The binder covers a largely helical patch on a BRO family protein from Rhodobacterales, where lysines and arginines lie among small polar and hydrophobic side chains. It is a 92-residue minibinder that meets this surface with three helices. All structures and binding outcomes here are computed, and none is measured.

Target sequence: MSTFKFHNIELRTILIDGEPWFLAVDVCKAIGVTSRTAYQKLAADERSTVQRMYCGLQPGKPLVTINEQGLYRLTMRSNKSQAKEFQDWVTGTVLPAIRKDGG

Starting binder: SIYFLMDYFDEYIPTDKEVEKSGKYSEKEKKRIKRMHDIFEEFVDTDDPKKKRRLAKELLKLLKEYRKANPDYYPEMTDRAIREMREILKNN

Structure prediction before any mutation:
């Protein structure tokens, strides 16, 4: 699991079969929406789950992850300027770093 | 901070679907939980500071009621959510 910092938000990222998946709640923080609002908009193949202990958290219900396609769906549909900034940062910093360092 | 509250509502408050499937919530508690979700969603969404303060006050009241009604359900996390809401109101 990799963690990237966007302002005062930590974006937790997991590689599954070579593909990046992001914790949905971290994306929601970055773009300024609740997870309840965001999850309604995602397709089934854009969502998955991960155990909390894999993220270094105490046991509990699984955390929702979203893939790259889901991230773009949420950011492209947002009218908030922070969503565009976040999307540019993911494409310009996060994804290149994942590809360069082992992804 | 608001980020803790976003984690809290995502992880520690049952969703509307989980509440309906559970069978262990009274109709009064189901309504409270739905209202907590509705209020928090609107609180995060609005840019109007007057409306944001009003929603924060209502959410704090609901969190205190929820804490009392659910004393064994992640009490330390709910206590922290109450503290975070108080800090938001104090600083705004």
């Amino acid at each position: 699991m990799s963690t990237f910092k966007f302002h005062n938000i930590e974006l937790r990222t997991i590689l599954i079969d070579g593909e990046p998946w992001f914790l949905a709640v971290d994306v929601c923080k970055a773009i300024g929406v609740t997870s309840r609002t965001a999850y309604q908009k995602l397709a089934a193949d854009e969502r998955s789950t991960v155990q909390r202990m894999y993220c270094g958290l105490q046991p509990g219900k699984p955390l929702v992850t979203i893939n790259e396609q889901g991230l773009y769906r949420l950011t492209m549909r947002s009218n908030k300027s922070q969503a565009k900034e976040f999307q540019d940062w993911v494409t310009g910093t996060v994804l290149p770093a994942i590809r360069k360092d082992g992804g | 901070s608001i980020y803790f509250l976003m984690d809290y509502f995502d992880e520690y408050i049952p969703t509307d679907k989980e509440v309906e499937k559970s069978g262990k919530y009274s109709e009064k508690e189901k309504k409270r939980i739905k209202r907590m979700h509705d209020i928090f969603e609107e609180f995060v969404d609005t840019d109007d500071p007057k409306k944001k303060r009003r929603l924060a006050k209502e959410l704090l009241k609901l969190l205190k009621e929820y804490r009392k009604a659910n004393p064994d359900y992640y009490p330390e996390m709910t206590d922290r959510a109450i503290r975070e809401m108080r800090e938001i109101l104090k600083n705004n």

Each variant makes one change to the baseline, the best design so far, and that change is carried forward only if it improves predicted binding.

## Y3E

Tyr3, in the binder's first helix, rests against the target's Ile9 and Lys29. The Y3E form is predicted to grip the target less tightly. No reliable bound structure emerges. Glutamate could in principle pair with the lysine, but it probably makes a poor substitute for a broad ring beside the hydrophobic Ile9.

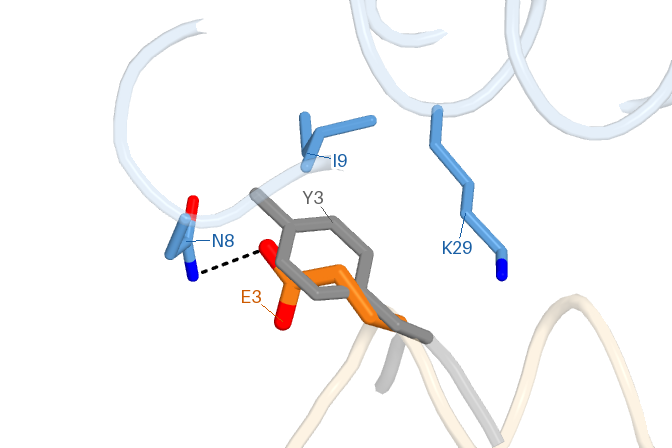
Y3E beside Asn8, Ile9 and Lys29, with the old side chain in gray, the new one in orange and target residues in blue. Throughout, dashed lines are the polar contacts of just the one model drawn; the description keeps to bonds found in a majority of the models.

## E41N

Glu41, in the binder's third helix, touches the target's Thr34, forms a salt bridge with Arg36 and hydrogen-bonds to both the side chain and backbone of Thr37. Carrying E41N, the binder is probably much weaker than the baseline. Its placement becomes uncertain. Asparagine can still hydrogen-bond, but it is neutral, and losing the charge that pairs with Arg36 is a likely cause.

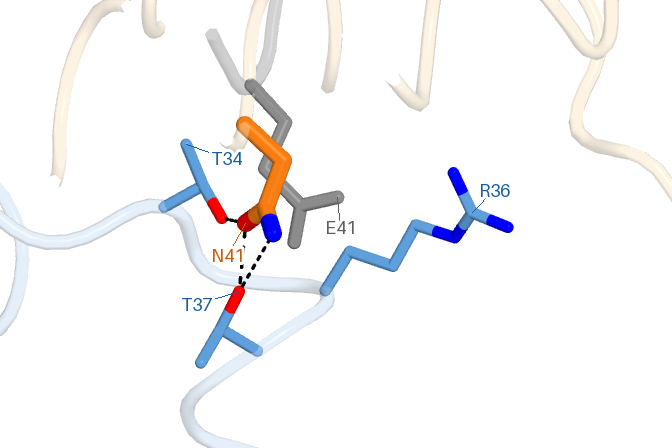
E41N with the target's Thr34, Arg36 and Thr37.

## M6F

Met6, in the binder's first helix, lies against the target's Cys28 and Lys29. M6F is predicted to benefit binding, and this variant becomes the baseline. Phenylalanine keeps the same partners, and its flat, rigid ring may cover them better than flexible methionine. The gain comes even though the binder's Asp7 now sits near the target's like-charged Asp26.

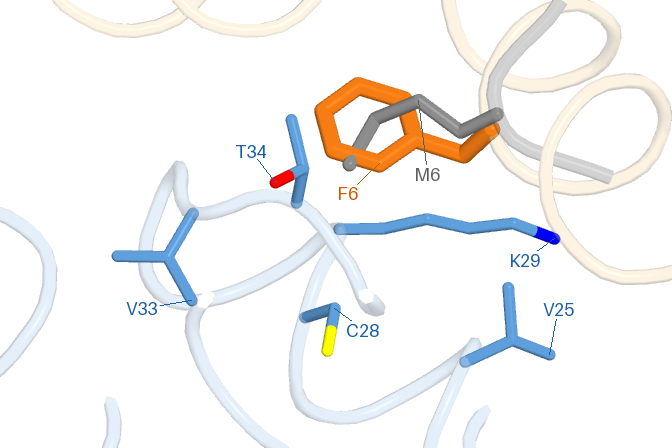
M6F among the target's Val25, Cys28, Lys29, Val33 and Thr34.

## D10I

The binder's Asp10, also in the first helix, contacts the target's Val25, hydrogen-bonds to Ser35 and Tyr39, and makes a backbone hydrogen bond with Lys61. With D10I, binding is expected to fall far below the baseline. The complex cannot be modelled with confidence. Isoleucine might suit Val25, but its side chain offers nothing to the serine and tyrosine hydroxyls, which likely matter more.

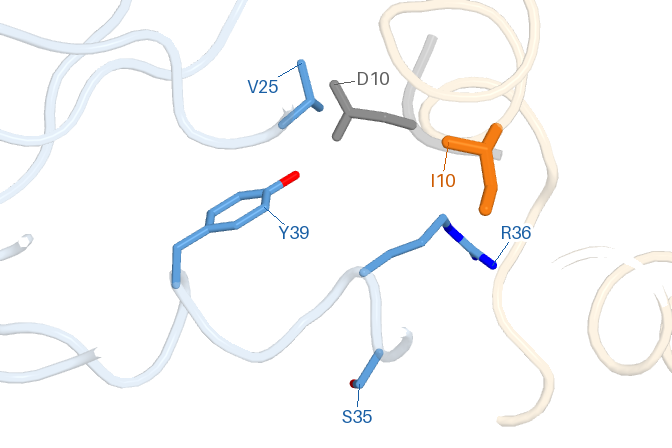
D10I with the target's Val25, Ser35, Arg36 and Tyr39.

## D10Y

This change puts tyrosine in place of the same Asp10, the partner of the target's Ser35 and Tyr39. Set against the baseline, D10Y is a far weaker binder in the prediction. It too has no dependable pose. Tyrosine has a hydroxyl, but at the end of a bulky ring, so the site appears to need a compact hydrogen-bond acceptor.

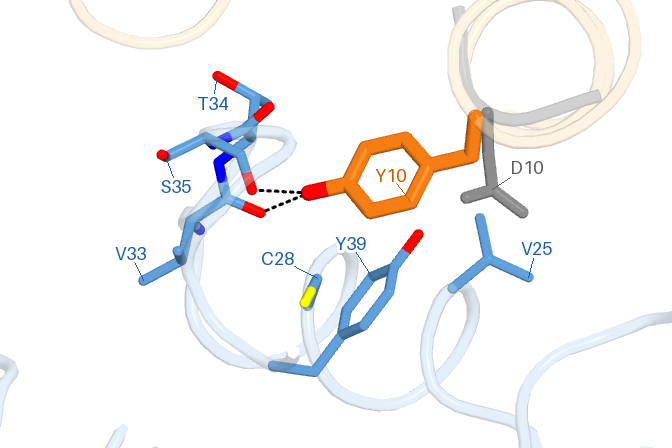
D10Y with the target's Val25, Cys28, Val33, Thr34, Ser35 and Tyr39.

## E11F

Next along the first helix, the binder's Glu11 forms a salt bridge with the target's Arg52 and touches Leu63. The E11F form is predicted to hold the target much less tightly. How it would dock is unclear. Whatever a ring could gain against the leucine seems too little to replace the charge pair.

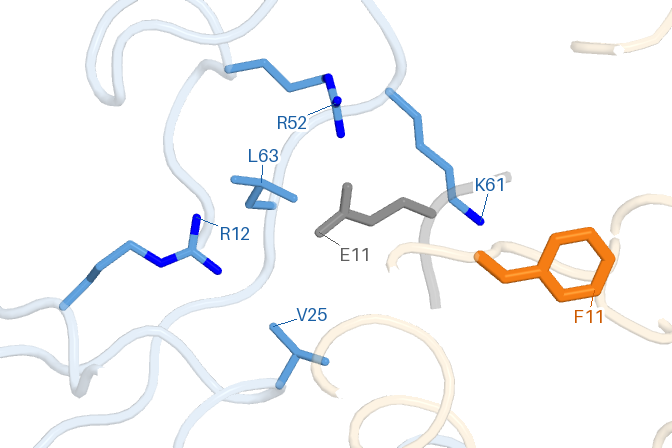
E11F laid onto the earlier design's pose, with the target's Arg12, Val25, Arg52, Lys61 and Leu63.

## E11D

Here the binder's Glu11, which reaches the target's Arg52 and Leu63, is shortened by one carbon. Carrying E11D, the binder is probably weaker than the baseline. The salt bridge survives and the Asp7–Asp26 repulsion disappears, but the Leu63 contact is lost. So are the hydrogen bonds from the binder's Asp10 to Tyr39 and from its Tyr12 to Arg52. A shorter acid may reach the arginine only by disturbing its neighbors.

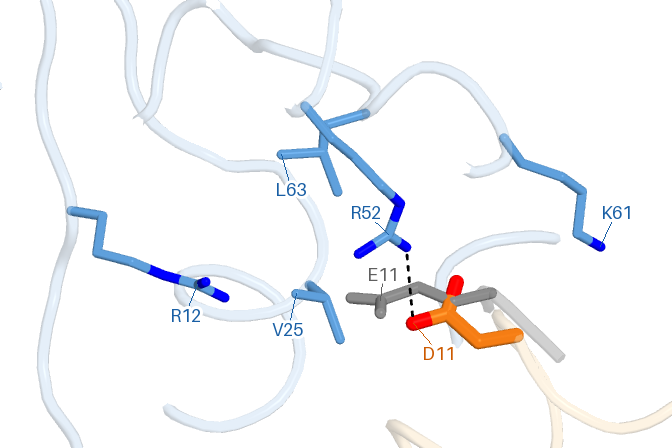
E11D with the target's Arg12, Val25, Arg52, Lys61 and Leu63.

## Y12F

In the baseline, Tyr12 of the binder's first helix leans on the target's Arg52 and hydrogen-bonds to it. Removing its hydroxyl with Y12F is predicted to be highly detrimental. Phe12 makes no lasting contact, and the binder shifts. Its Asp7 picks up the target's Arg12 and Arg52, and its Tyr8 meets Arg52, but Tyr3 leaves the target's Ile9 while Asp10 leaves Val25 and Tyr39. The hydroxyl may help hold the helix in register.

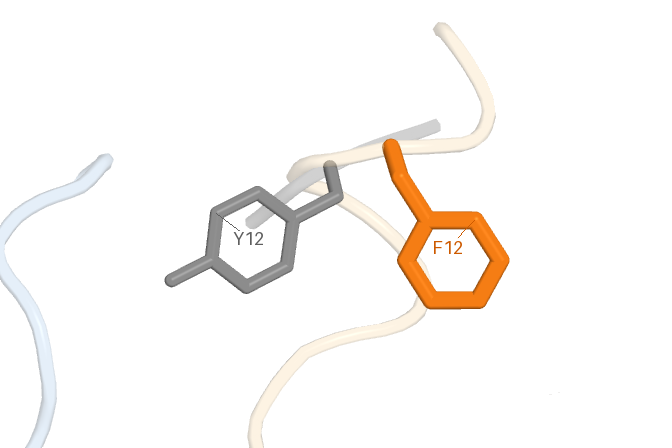
Y12F with the old binder laid onto the new pose, where no target residue is close enough to be drawn.

## E41D

The binder's Glu41 touches the target's Thr34, pairs with Arg36 and hydrogen-bonds to Thr37. With E41D, binding is expected to increase, and the change joins M6F in the baseline. Aspartate keeps the salt bridge and the Thr34 contact, while its hydrogen bond moves from Thr37 to Thr34. Since the similarly sized asparagine fares so poorly, the advantage likely comes from a short side chain that retains its charge.

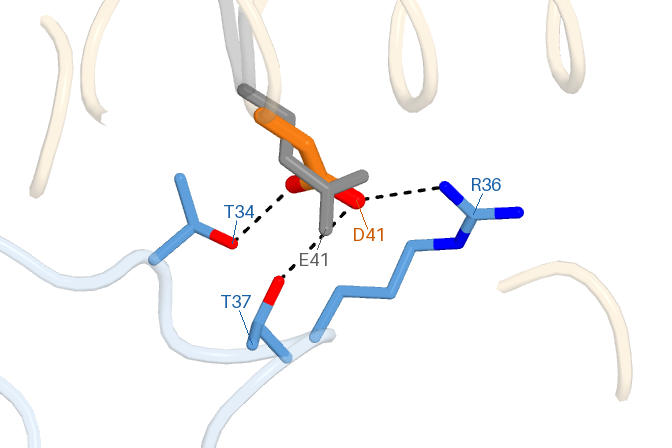
E41D with the target's Thr34, Arg36 and Thr37.

## D16R

Asp16, in the binder's second helix, also forms a salt bridge with the target's Arg36. The D16R variant is computed to be a much weaker binder than the baseline. No convincing complex results. Reversing the charge presumably turns an attraction into a repulsion between arginines.

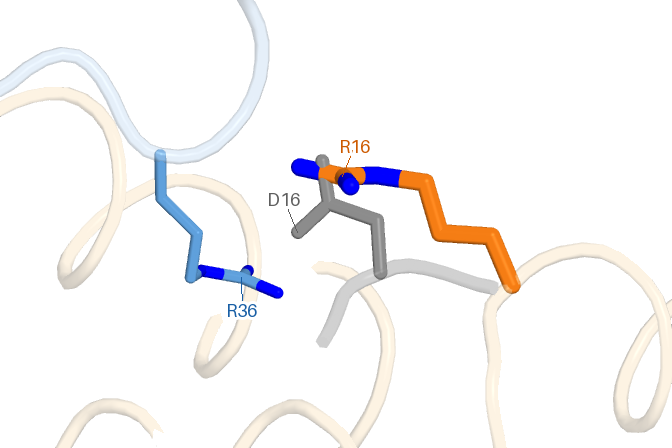
D16R beside the target's Arg36.

## E11P

Proline now replaces the binder's Glu11, the salt-bridge partner of the target's Arg52. The E11P form has a far looser predicted grip. Its position on the target is unresolved. Proline removes the charge and lacks the backbone NH that helices rely on, so it may also distort the first helix.

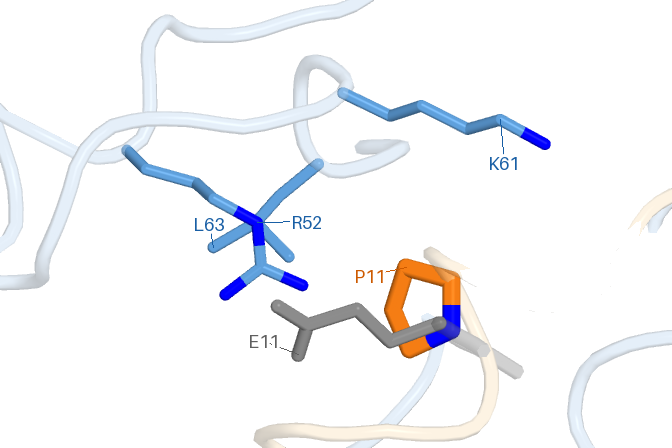
E11P with the target's Arg52, Lys61 and Leu63.

## D7A

Asp7, in the binder's first helix, pairs with the target's Lys29. Carrying D7A, the binder is probably far weaker than the baseline. It finds no trustworthy binding mode. Alanine is well suited to helices, so the missing salt bridge is a likelier explanation than damage to the fold.

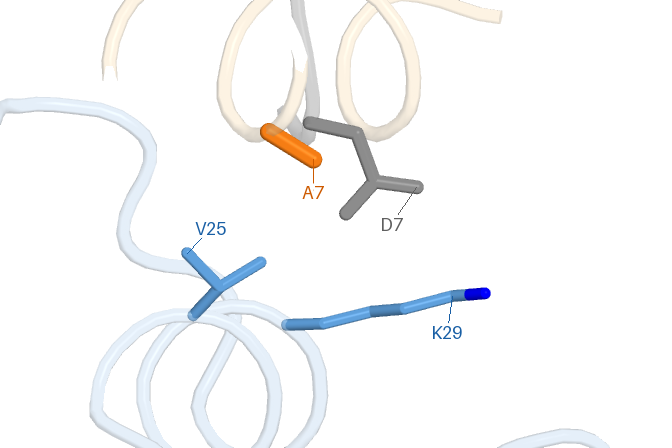
D7A with the target's Val25 and Lys29.

## D16Y

This variant swaps the binder's Asp16, which pairs with the target's Arg36, for tyrosine. D16Y is predicted to be detrimental to binding. Aromatic rings can stack on arginine, but Tyr16 makes no consistent contact with the target. The penalty is milder than for D16R, as would fit losing an attraction without adding a repulsion.

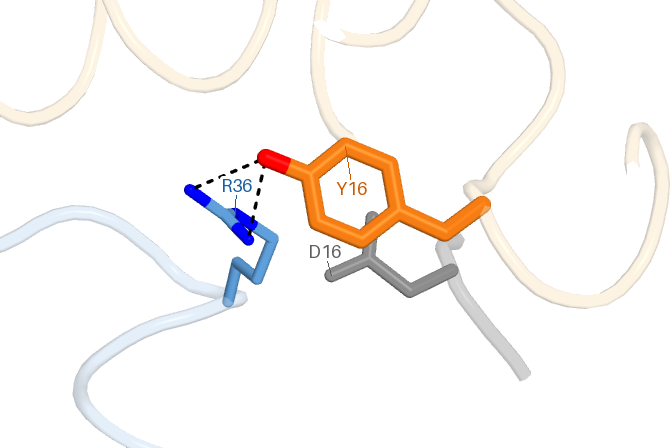
D16Y beside the target's Arg36.

## E18I

Glu18, in the binder's second helix, forms a salt bridge with the target's Lys61. With E18I, binding is expected to drop sharply from the baseline. The modelled arrangement is too uncertain to interpret. A branched hydrocarbon cannot balance the lysine's charge, which probably accounts for the loss.

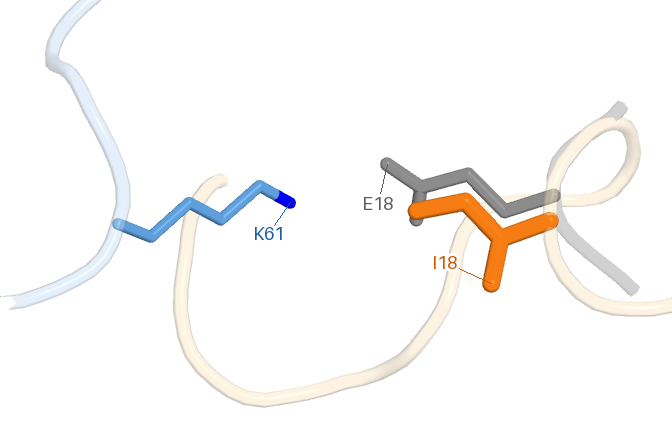
E18I laid onto the earlier design's pose, beside the target's Lys61.

## F6L

The binder's Phe6 sits against the target's Cys28 and Lys29. Set against the baseline, F6L is a much weaker predicted binder. It yields no well-defined complex. Hydrophobicity alone seems insufficient here: leucine may lack both the reach of methionine and the broad face of phenylalanine.

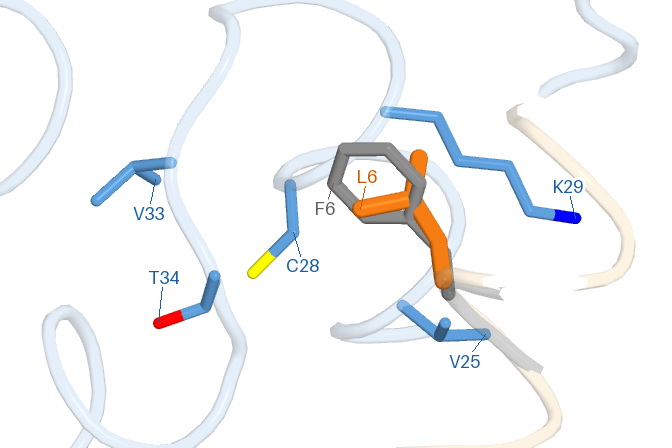
F6L laid onto the earlier design's pose, with the target's Val25, Cys28, Lys29, Val33 and Thr34.

## E18R

Arginine takes the place of the binder's Glu18, the partner of the target's Lys61. The E18R form is predicted to grip far less tightly. There is no credible docked structure to inspect. Arginine is long and polar like glutamate, but its positive charge would be expected to repel the lysine.

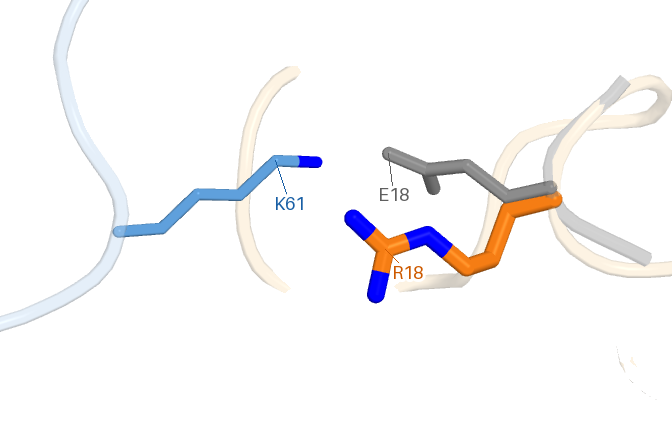
E18R laid onto the earlier design's pose, beside the target's Lys61.

## What the target wants

The best design combines M6F and E41D. It is predicted to bind far better than the starting binder, with a confidently modelled interface.

Final binder: SIYFLFDYFDEYIPTDKEVEKSGKYSEKEKKRIKRMHDIFDEFVDTDDPKKKRRLAKELLKLLKEYRKANPDYYPEMTDRAIREMREILKNN

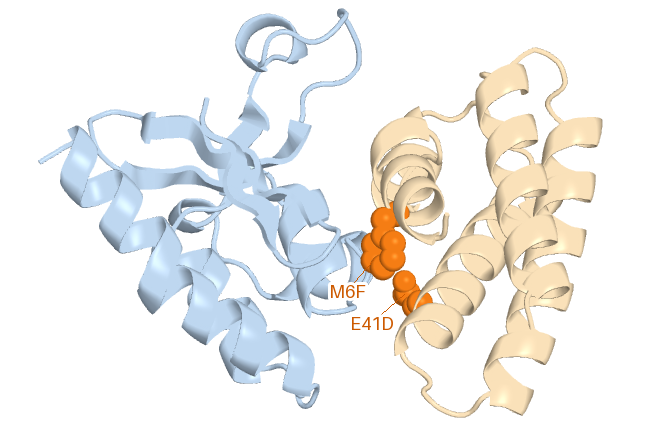
The whole final complex, with the target in pale blue, the binder in pale orange and the side chains that differ from the start as orange spheres.

The predictions favor acids facing the target's positive charges: the binder's Asp7 at Lys29, Glu11 at Arg52, Glu18 at Lys61, and both Asp16 and Asp41 at Arg36. Length matters too, with glutamate preferred at position 11 and aspartate at 41. The binder's Asp10 supplies a compact acceptor for the target's Ser35 and Tyr39.

Aromatic rings are favored at binder positions 3 and 6, where they cover the target's Ile9, Cys28 and Lys29. Position 12 does better with its tyrosine hydroxyl, although that residue is not among the final modelled contacts. The binder's His37, Asp38, Phe40 and Val44 also meet the target's stretch from Gly32 to Arg36, but remain untested.

The predictions argue against neutralizing or reversing the tested acids, putting bulky side chains at position 10 or proline at 11, and giving up the rings at 3 and 6.